# Side-chain changes in a minibinder for a Mesorhizobium response regulator

The target was a response regulator from Mesorhizobium.

Target sequence: MTKVSSAGRFDRAFKPQLAFSRDDISAGQATRTAGRSILIVEDDYLIALDTEAGLTAAGFSLAGTAVSADQAVSIALSTRPALVLMDIRLLGKRDGIDAALELYRNHGIRSIFTTAHGDHEMKLRAEAARPLGWVQKPYSIMVLVEAIRNGFQELDQQN

Starting binder sequence: SAREAALARLRRLVPPGSKDPAVFLAVLAEVAADPSLSFEDKVDVLFGVFQPEPRPDPPDGSTPEDEARHLADKNRLVRVVIRSLLERYLAARQ

Predicted structure:
């Protein structure tokens, strides 16, 4: 009783309820208008794996996963996500706020920040990126889904 | 104990710091299938094999206390994540 194939490496080890199934979901995603995919920026591959599984199960389309600020910018330019889930602390010298500022200022791409900690100065610096929201770690997938839905609603209103 | 034996065996097979999702999933499937391990033992074994390491390239200005806090936060999160992935795997096999 295998379910429909899962995408990627999960096919061998996981059975059908993991939402790596490849059937890209159709999240009911709208057509070409928004390209409503989500880029995940997270330097821990297990956290990224769980986030990918949970968001796919909730019906979202994913643009990919980046582990550093530089990779986040590179993938975002090539895939044009509707929003970015941006971990503030990342691999390398630049943090997620640096990436989010570059994405917003140069390309109009906005972010929802995920963070375990944030102080006042960090939050002040991040406001220049016009974040769509903040999610504190650890979070459930349901909390993350709610933040994403609110972010899409805000993006719909900015036009 | 069965938990200690499984952890010792898997640590010999999986290099510390592996970041290969395929390796994680193969080990998950093996641990999930082990009837000698309770659910919490399975979480403990998986965490013991795959716990995060300190990041190799911390941001400029980061202190040792900042790095210790970052690692502690990641440990907490990774354990939650391992539990979530194990739960998804076991539910799919019901």
């Amino acid at each position: 009783m295998t379910k429909v194939s899962s995408a990627g490496r999960f096919d061998r080890a996981f059975k059908p309820q993991l939402a790596f199934s490849r059937d890209d979901i159709s999240a009911g995603q709208a057509t070409r208008t928004a390209g409503r995919s989500i880029l995940i920026v997270e330097d821990d591959y297990l956290i990224a794996l769980d986030t990918e599984a949970g968001l796919t199960a909730a019906g979202f389309s994913l643009a990919g996963t980046a582990v550093s600020a530089d990779q986040a910018v590179s993938i975002a330019l090539s895939t044009r996500p509707a929003l970015v889930l941006m971990d503030i602390r990342l691999l390398g010298k630049r943090d997620g706020i640096d990436a989010a500022l570059e994405l917003y200022r140069n390309h109009g791409i906005r972010s929802i920040f995920t963070t375990a900690h944030g102080d006042h100065e960090m939050k002040l610096r991040a406001e220049a990126a016009r974040p769509l929201g903040w999610v504190q770690k650890p979070y459930s997938i349901m909390v993350l889904v709610e933040a994403i839905r609110n972010g899409f609603q805000e993006l719909d209103q900015q036009n | 104990s069965a938990r200690e034996a499984a952890l010792a065996r898997l640590r010999r097979l999986v290099p510390p710091g592996s970041k290969d999702p395929a390796v994680f999933l193969a080990v998950l499937a093996e641990v999930a299938a082990d009837p000698s391990l309770s659910f919490e033992d399975k979480v403990d074994v998986l965490f013991g094999v795959f716990q995060p390491e300190p990041r190799p390239d911390p941001p400029d200005g980061s202190t040792p206390e900042d790095e210790a806090r970052h690692l502690a936060d990641k440990n907490r999160l990774v354990r939650v994540v391992i539990r979530s992935l194990l739960e998804r795997y076991l539910a799919a096999r019901q």

Every structure and binding outcome here came from computation, and none was measured.

## Candidate 1

Two mutations, p.Asp73Arg and p.Arg93Gln, altered binder helix 4. Asp73 had rested against target Ala116 and hydrogen-bonded to target His117, while Arg93 had no regular partner.

Predicted affinity matched that of the parent, here the starting design, which was retained. Neither new residue held on to the target, and the binder settled differently, suggesting that the His117 bond was dispensable.

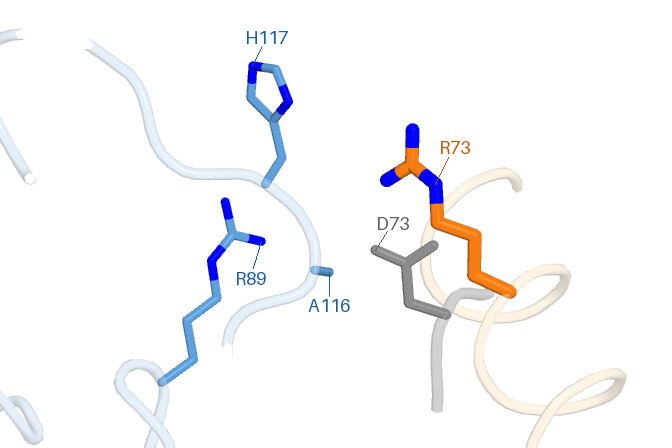
Binder p.Asp73Arg (old side chain gray, new orange) with target Arg89, Ala116 and His117 (blue). The close-ups each come from a single predicted structure, whose polar contacts are dashed; the discussion ignores those that don't recur across predictions.

## Candidate 2

This candidate combined p.Asp60Glu in a binder loop with p.Leu85Lys in helix 4. Asp60 had formed a salt bridge with target Lys93, and Leu85 had lain against target Asp50.

Predicted affinity was far lower, and both mutations were dropped. The complex could not be modelled reliably. Burying lysine's charge where leucine had sat may have been costly, but neither mutation was tested alone.

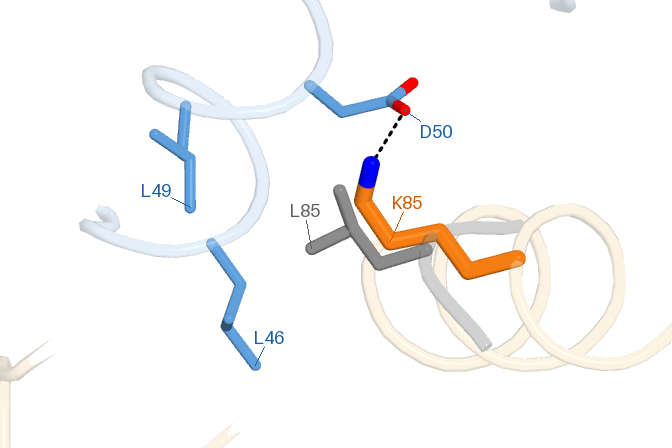
Binder p.Leu85Lys with target Leu46, Leu49 and Asp50.

## Candidate 3

The binder received p.Lys19Pro in a loop and p.Ala22Arg in helix 2. Lys19 had touched target Tyr45, whereas Ala22 had no lasting contact.

The pair gave lower predicted affinity and was discarded. Pro19 still met Tyr45, and Arg22 only grazed target Val4. The contacts did not explain the loss, though proline may have constrained the loop.

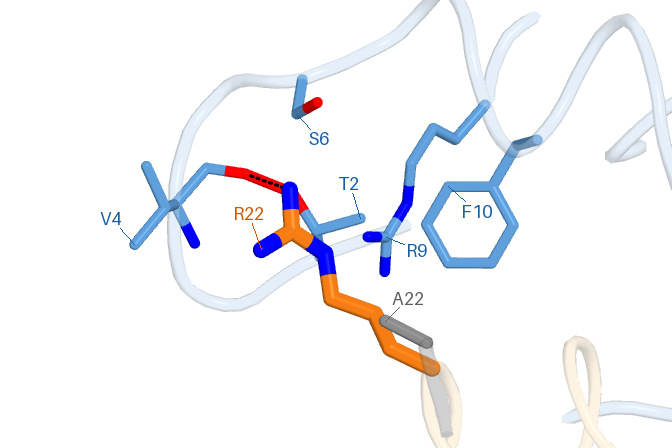
Binder p.Ala22Arg with target Val4, Arg9 and Phe10.

## Candidate 4

In binder helix 4, p.His70Trp replaced a histidine that had leaned on target Arg89.

Predicted affinity was about the same, so the parent stayed. Tryptophan found no consistent partner, implying that the histidine's contact had contributed little.

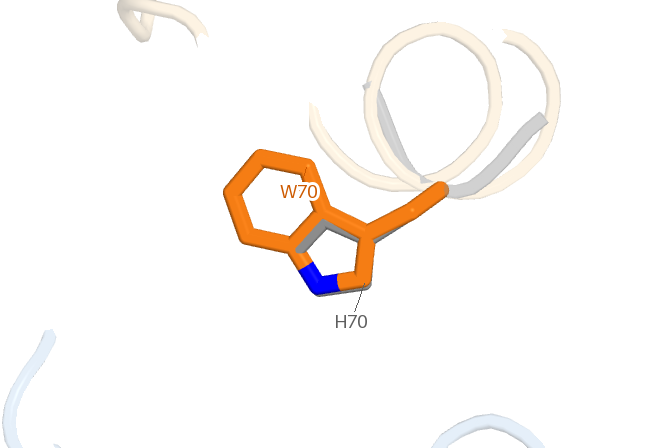
Binder p.His70Trp, with the old binder overlaid on the new pose and no target residue near enough to draw.

## Candidate 5

With p.Lys19Gln, the binder loop residue beside target Tyr45 lost its charge.

Computed affinity held level, and the mutation was not kept. Gln19 also touched Tyr45, although binder Asp73 parted from target Ala116. Contact with the tyrosine apparently needed no positive charge.

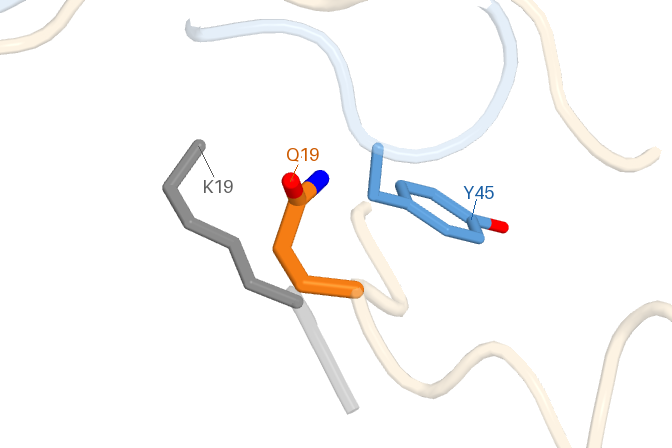
Binder p.Lys19Gln with target Tyr45.

## Candidate 6

Mutation p.Asp73Gln put a neutral amide at the helix 4 position that had engaged target Ala116 and His117.

The parent remained, as predicted affinity was similar. Gln73 merely brushed both residues, while the binder moved, bringing its Phe24 to target Leu49 and its Arg88 to target Phe20. As with arginine here, new contacts elsewhere may have offset any loss.

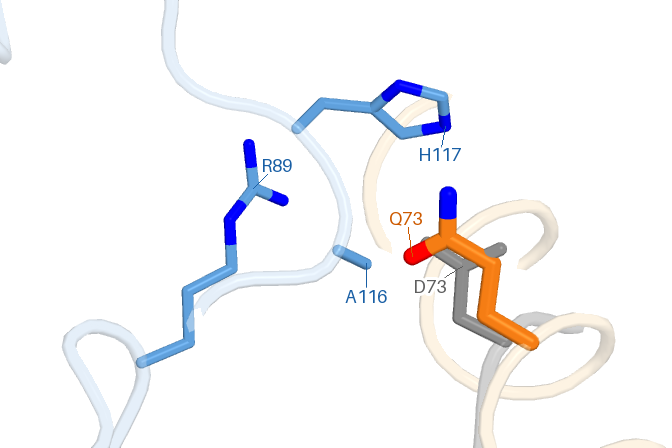
Binder p.Asp73Gln with target Arg89, Ala116 and His117.

## Candidate 7

In binder helix 2, p.Phe24Trp enlarged a ring that had sat against target Tyr45 and Leu46.

Predicted affinity was much lower, and the parent was kept. No trustworthy binding arrangement emerged. Plausibly, this hydrophobic patch had room for a phenyl ring but not for the larger indole.

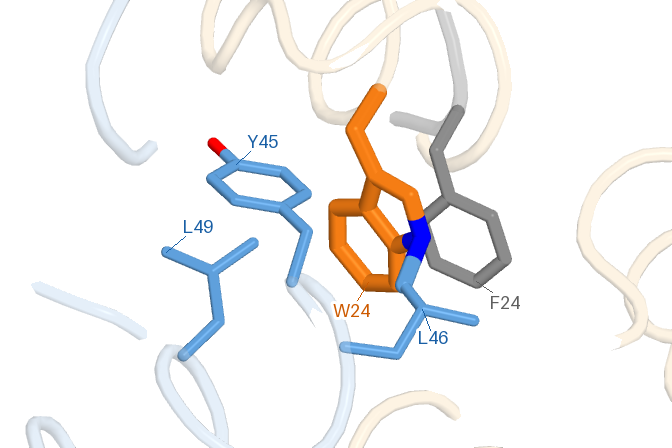
Binder p.Phe24Trp with target Tyr45, Leu46 and Leu49.

## Candidate 8

Here p.Phe50Ile in binder helix 3 accompanied p.Arg88Lys in helix 4. Phe50 had skimmed target Tyr45 and Leu46, and Arg88 had made a salt bridge with target Asp50.

Modelled affinity came out lower, so neither was carried forward. Ile50 met Leu46, while Lys88 kept the bridge and reached target Phe20, Ala53 and Gly54. However, the binder moved: its Asp73 left target Ala116, its Lys74 lost a bridge to target Asp43, and its Val78 left target Ile47. Those losses may have outweighed the gains, with either mutation potentially responsible.

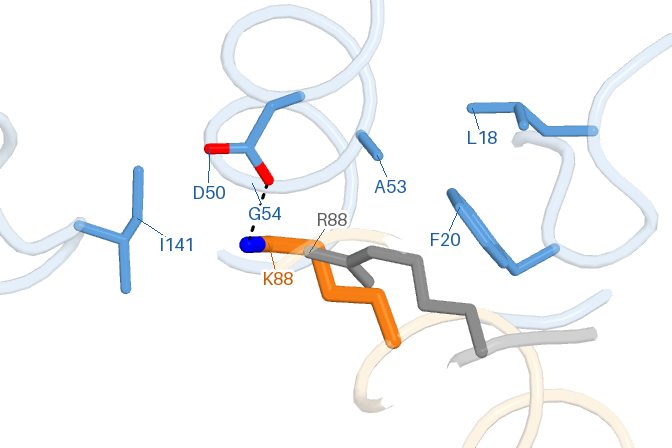
Binder p.Arg88Lys with target Phe20, Asp50, Ala53 and Gly54.

## Candidate 9

Two acidic residues entered the binder, through p.Leu13Glu in helix 1 and p.Pro59Asp in a loop. Leu13 had no stable partner, and Pro59 had lightly touched target Gly92 and Lys93.

Predicted affinity was higher, and this candidate became the parent. Glu13 made no persistent contact, Asp59 lay against Lys93, and the repositioned binder gained a salt bridge from its Asp60 to target Arg89. A more acidic loop may have suited these basic residues, although the two mutations' effects were not separated.

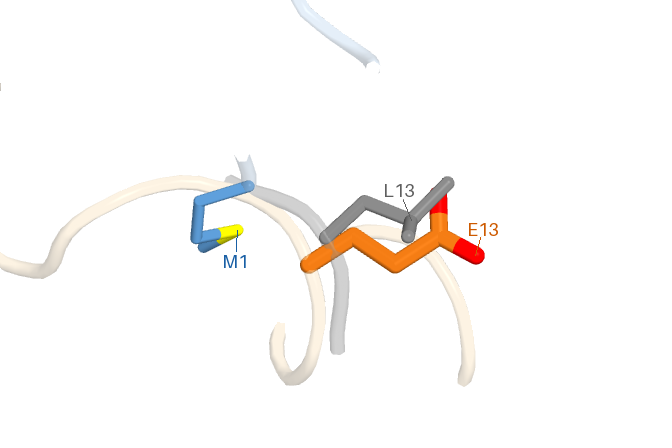
Binder p.Leu13Glu with target Met1.

## Candidate 10

Mutation p.Val81Ala shortened a helix 4 side chain that had contacted target Leu46, Ile47 and Asp50.

The result was higher predicted affinity and a new parent. Ala81 touched only Asp50 in this model. Binder Pro21 and Leu28 reached target Arg22 and Phe20, respectively, and binder Lys74 bridged to target Glu42. Meanwhile, binder Asp73 left target Ala116, and binder Arg88 lost its bridge to Asp50. The smaller residue perhaps let the surrounding helices seat better.

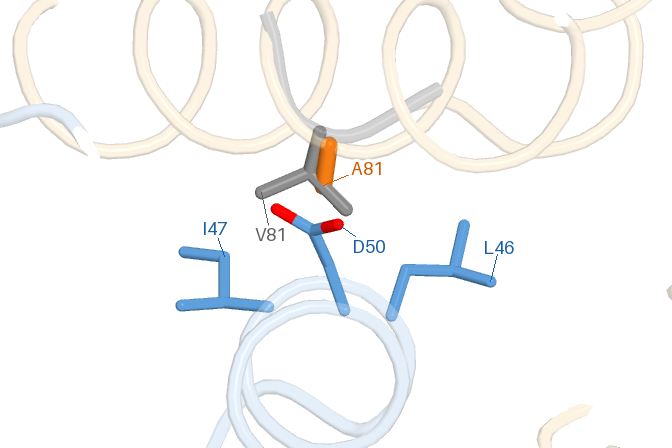
Binder p.Val81Ala with target Leu46, Ile47 and Asp50, the old binder overlaid on the new pose.

## Candidate 11

One turn back along helix 4, p.Leu77Thr replaced a leucine lying against target Ile47, Lys137, Pro138 and Tyr139.

This candidate took over as parent, with higher computed affinity. Thr77 kept all those partners except Tyr139. Binder Asp73 regained target Ala116 and its hydrogen bond to target His117, and binder Val80 reached Pro138. Reduced bulk may have let the helix approach these target loops.

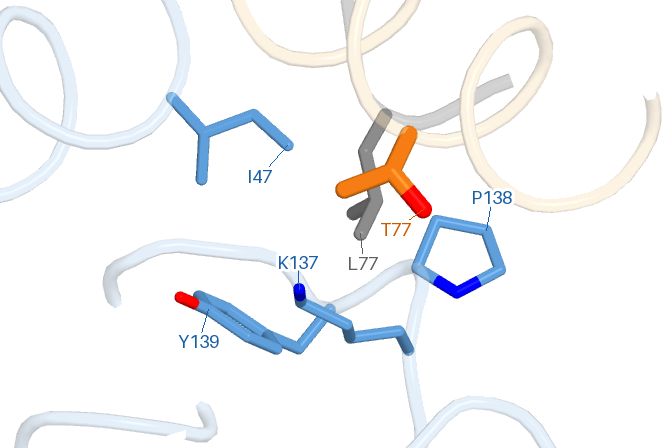
Binder p.Leu77Thr with target Ile47, Lys137, Pro138 and Tyr139.

## Candidate 12

In helix 2, p.Phe24Pro replaced the binder ring that by now rested on target Leu46 and Leu49.

Predicted affinity was lower, and the mutation was set aside. Pro24 touched target Tyr45 instead, and the interface rearranged. Binder Lys19 replaced Ser18 in backbone hydrogen bonding to Tyr45, while binder Pro21 lost target Arg22 and Tyr45. Gains elsewhere apparently did not compensate. Together with the tryptophan result, this suggested a site sized for phenylalanine.

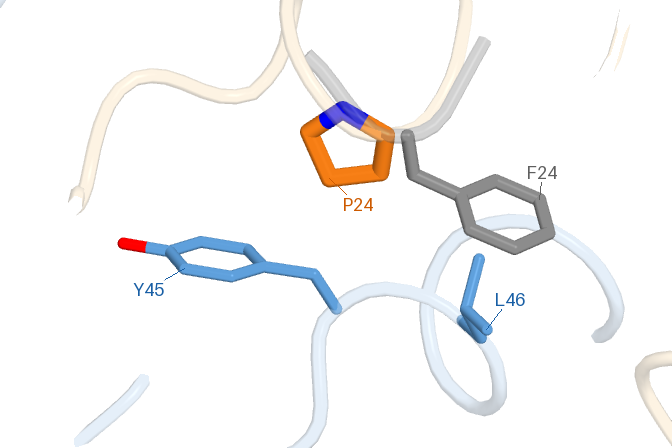
Binder p.Phe24Pro with target Tyr45 and Leu46, the old binder overlaid on the new pose.

## Candidate 13

Mutation p.Leu85Met changed the helix 4 residue adjoining target Leu49 and Asp50.

Expected affinity was essentially unchanged, and the parent stood. Met85 kept both contacts and added target Ile25 and Leu46. Methionine's flexibility may have cost as much as its reach provided.

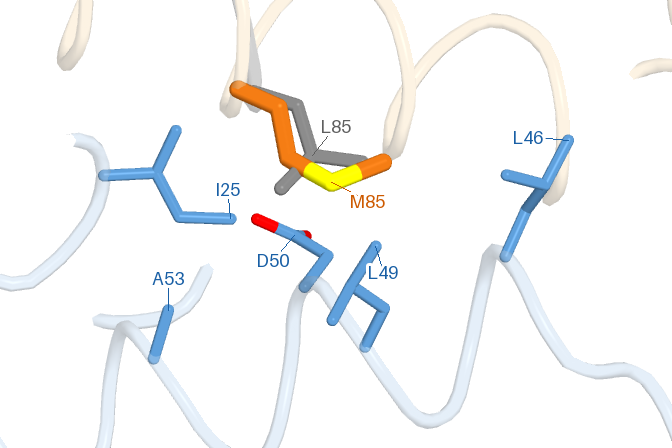
Binder p.Leu85Met with target Ile25, Leu46, Leu49 and Asp50.

## Candidate 14

In binder helix 2, p.Ala22Gly trimmed a residue that had just reached target Leu18.

With predicted affinity comparable, the parent was retained. Gly22 had no regular partner, and binder Pro21 lost target Arg22. Position 22 seemed peripheral to the interface.

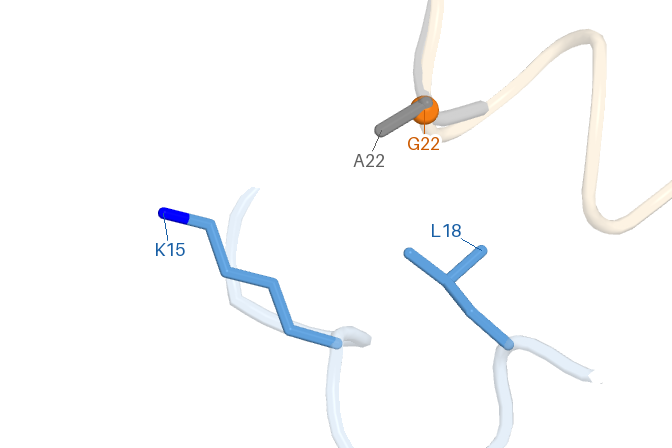
Binder p.Ala22Gly with target Lys15 and Leu18.

## Candidate 15

Mutation p.Glu13Ser altered binder helix 1. In the current parent, Glu13 lay against target Arg9 and Phe10, forming a salt bridge with the arginine.

Predicted affinity hardly moved, and glutamate stayed. Ser13 lost these contacts, and as the binder resettled, its Leu25 left target Phe20 and Ser21 and its Pro21 left target Arg22. The bridge was probably worth little, as is common for exposed ion pairs.

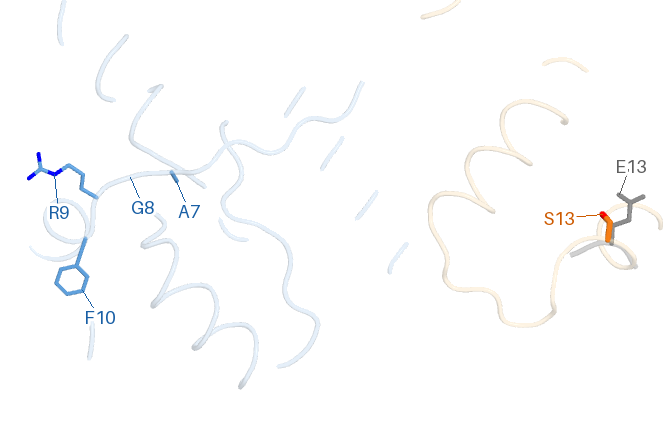
Binder p.Glu13Ser with target Ala7, Gly8, Arg9 and Phe10.

## Candidate 16

In helix 2, p.Val23Tyr enlarged a binder residue in faint contact with target Phe10.

No clear change in predicted affinity followed, leaving the parent in place. Tyr23 hydrogen-bonded to target Arg9 and touched target Pro16. Binder Pro21 gained target Leu49, while binder Leu25 lost target Arg22. The target's N-terminal stretch may have been too flexible to reward added contacts.

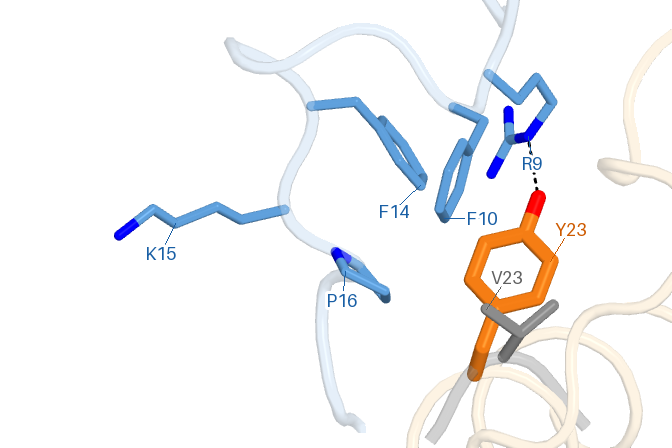
Binder p.Val23Tyr with target Arg9, Phe10 and Pro16.

## What the predictions favored

Candidate 11 was the best overall, with far higher predicted affinity than the start. It carried p.Leu13Glu, p.Pro59Asp, p.Leu77Thr and p.Val81Ala.

Final binder sequence: SAREAALARLRREVPPGSKDPAVFLAVLAEVAADPSLSFEDKVDVLFGVFQPEPRPDPDDGSTPEDEARHLADKNRTVRVAIRSLLERYLAARQ

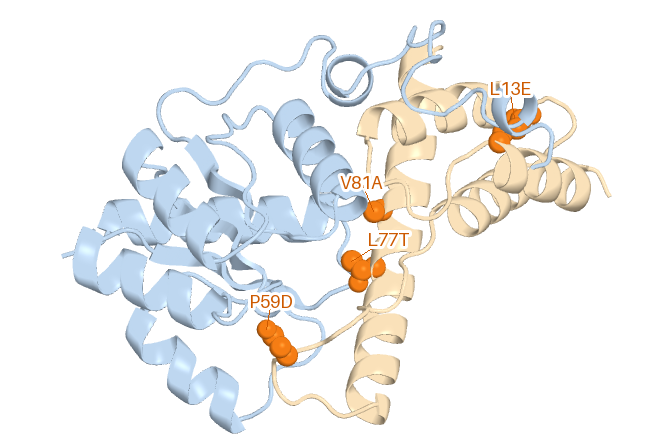
The final complex, with the target pale blue, the binder pale orange and side chains that differ from the start as orange spheres.

Binder helices 2 and 4 carried most of the modelled interface. The predictions favored phenylalanine at binder position 24, against target Leu46 and Leu49, and accepted either hydrophobic leucine or methionine at 85. They preferred small side chains at 77 and 81, threonine and alanine, facing target Ile47, Asp50 and Pro138. The best model also matched charges, pairing binder Lys74 with target Glu42 and Asp43, and binder Asp60 with target Arg89, though neither position was tested alone.

Binder positions 13, 19, 22, 23, 70 and 73 tolerated the single substitutions tried, without predicted benefit. The predictions argued against tryptophan or proline at 24 and, as pairs only, against p.Asp60Glu with p.Leu85Lys, p.Lys19Pro with p.Ala22Arg, and p.Phe50Ile with p.Arg88Lys.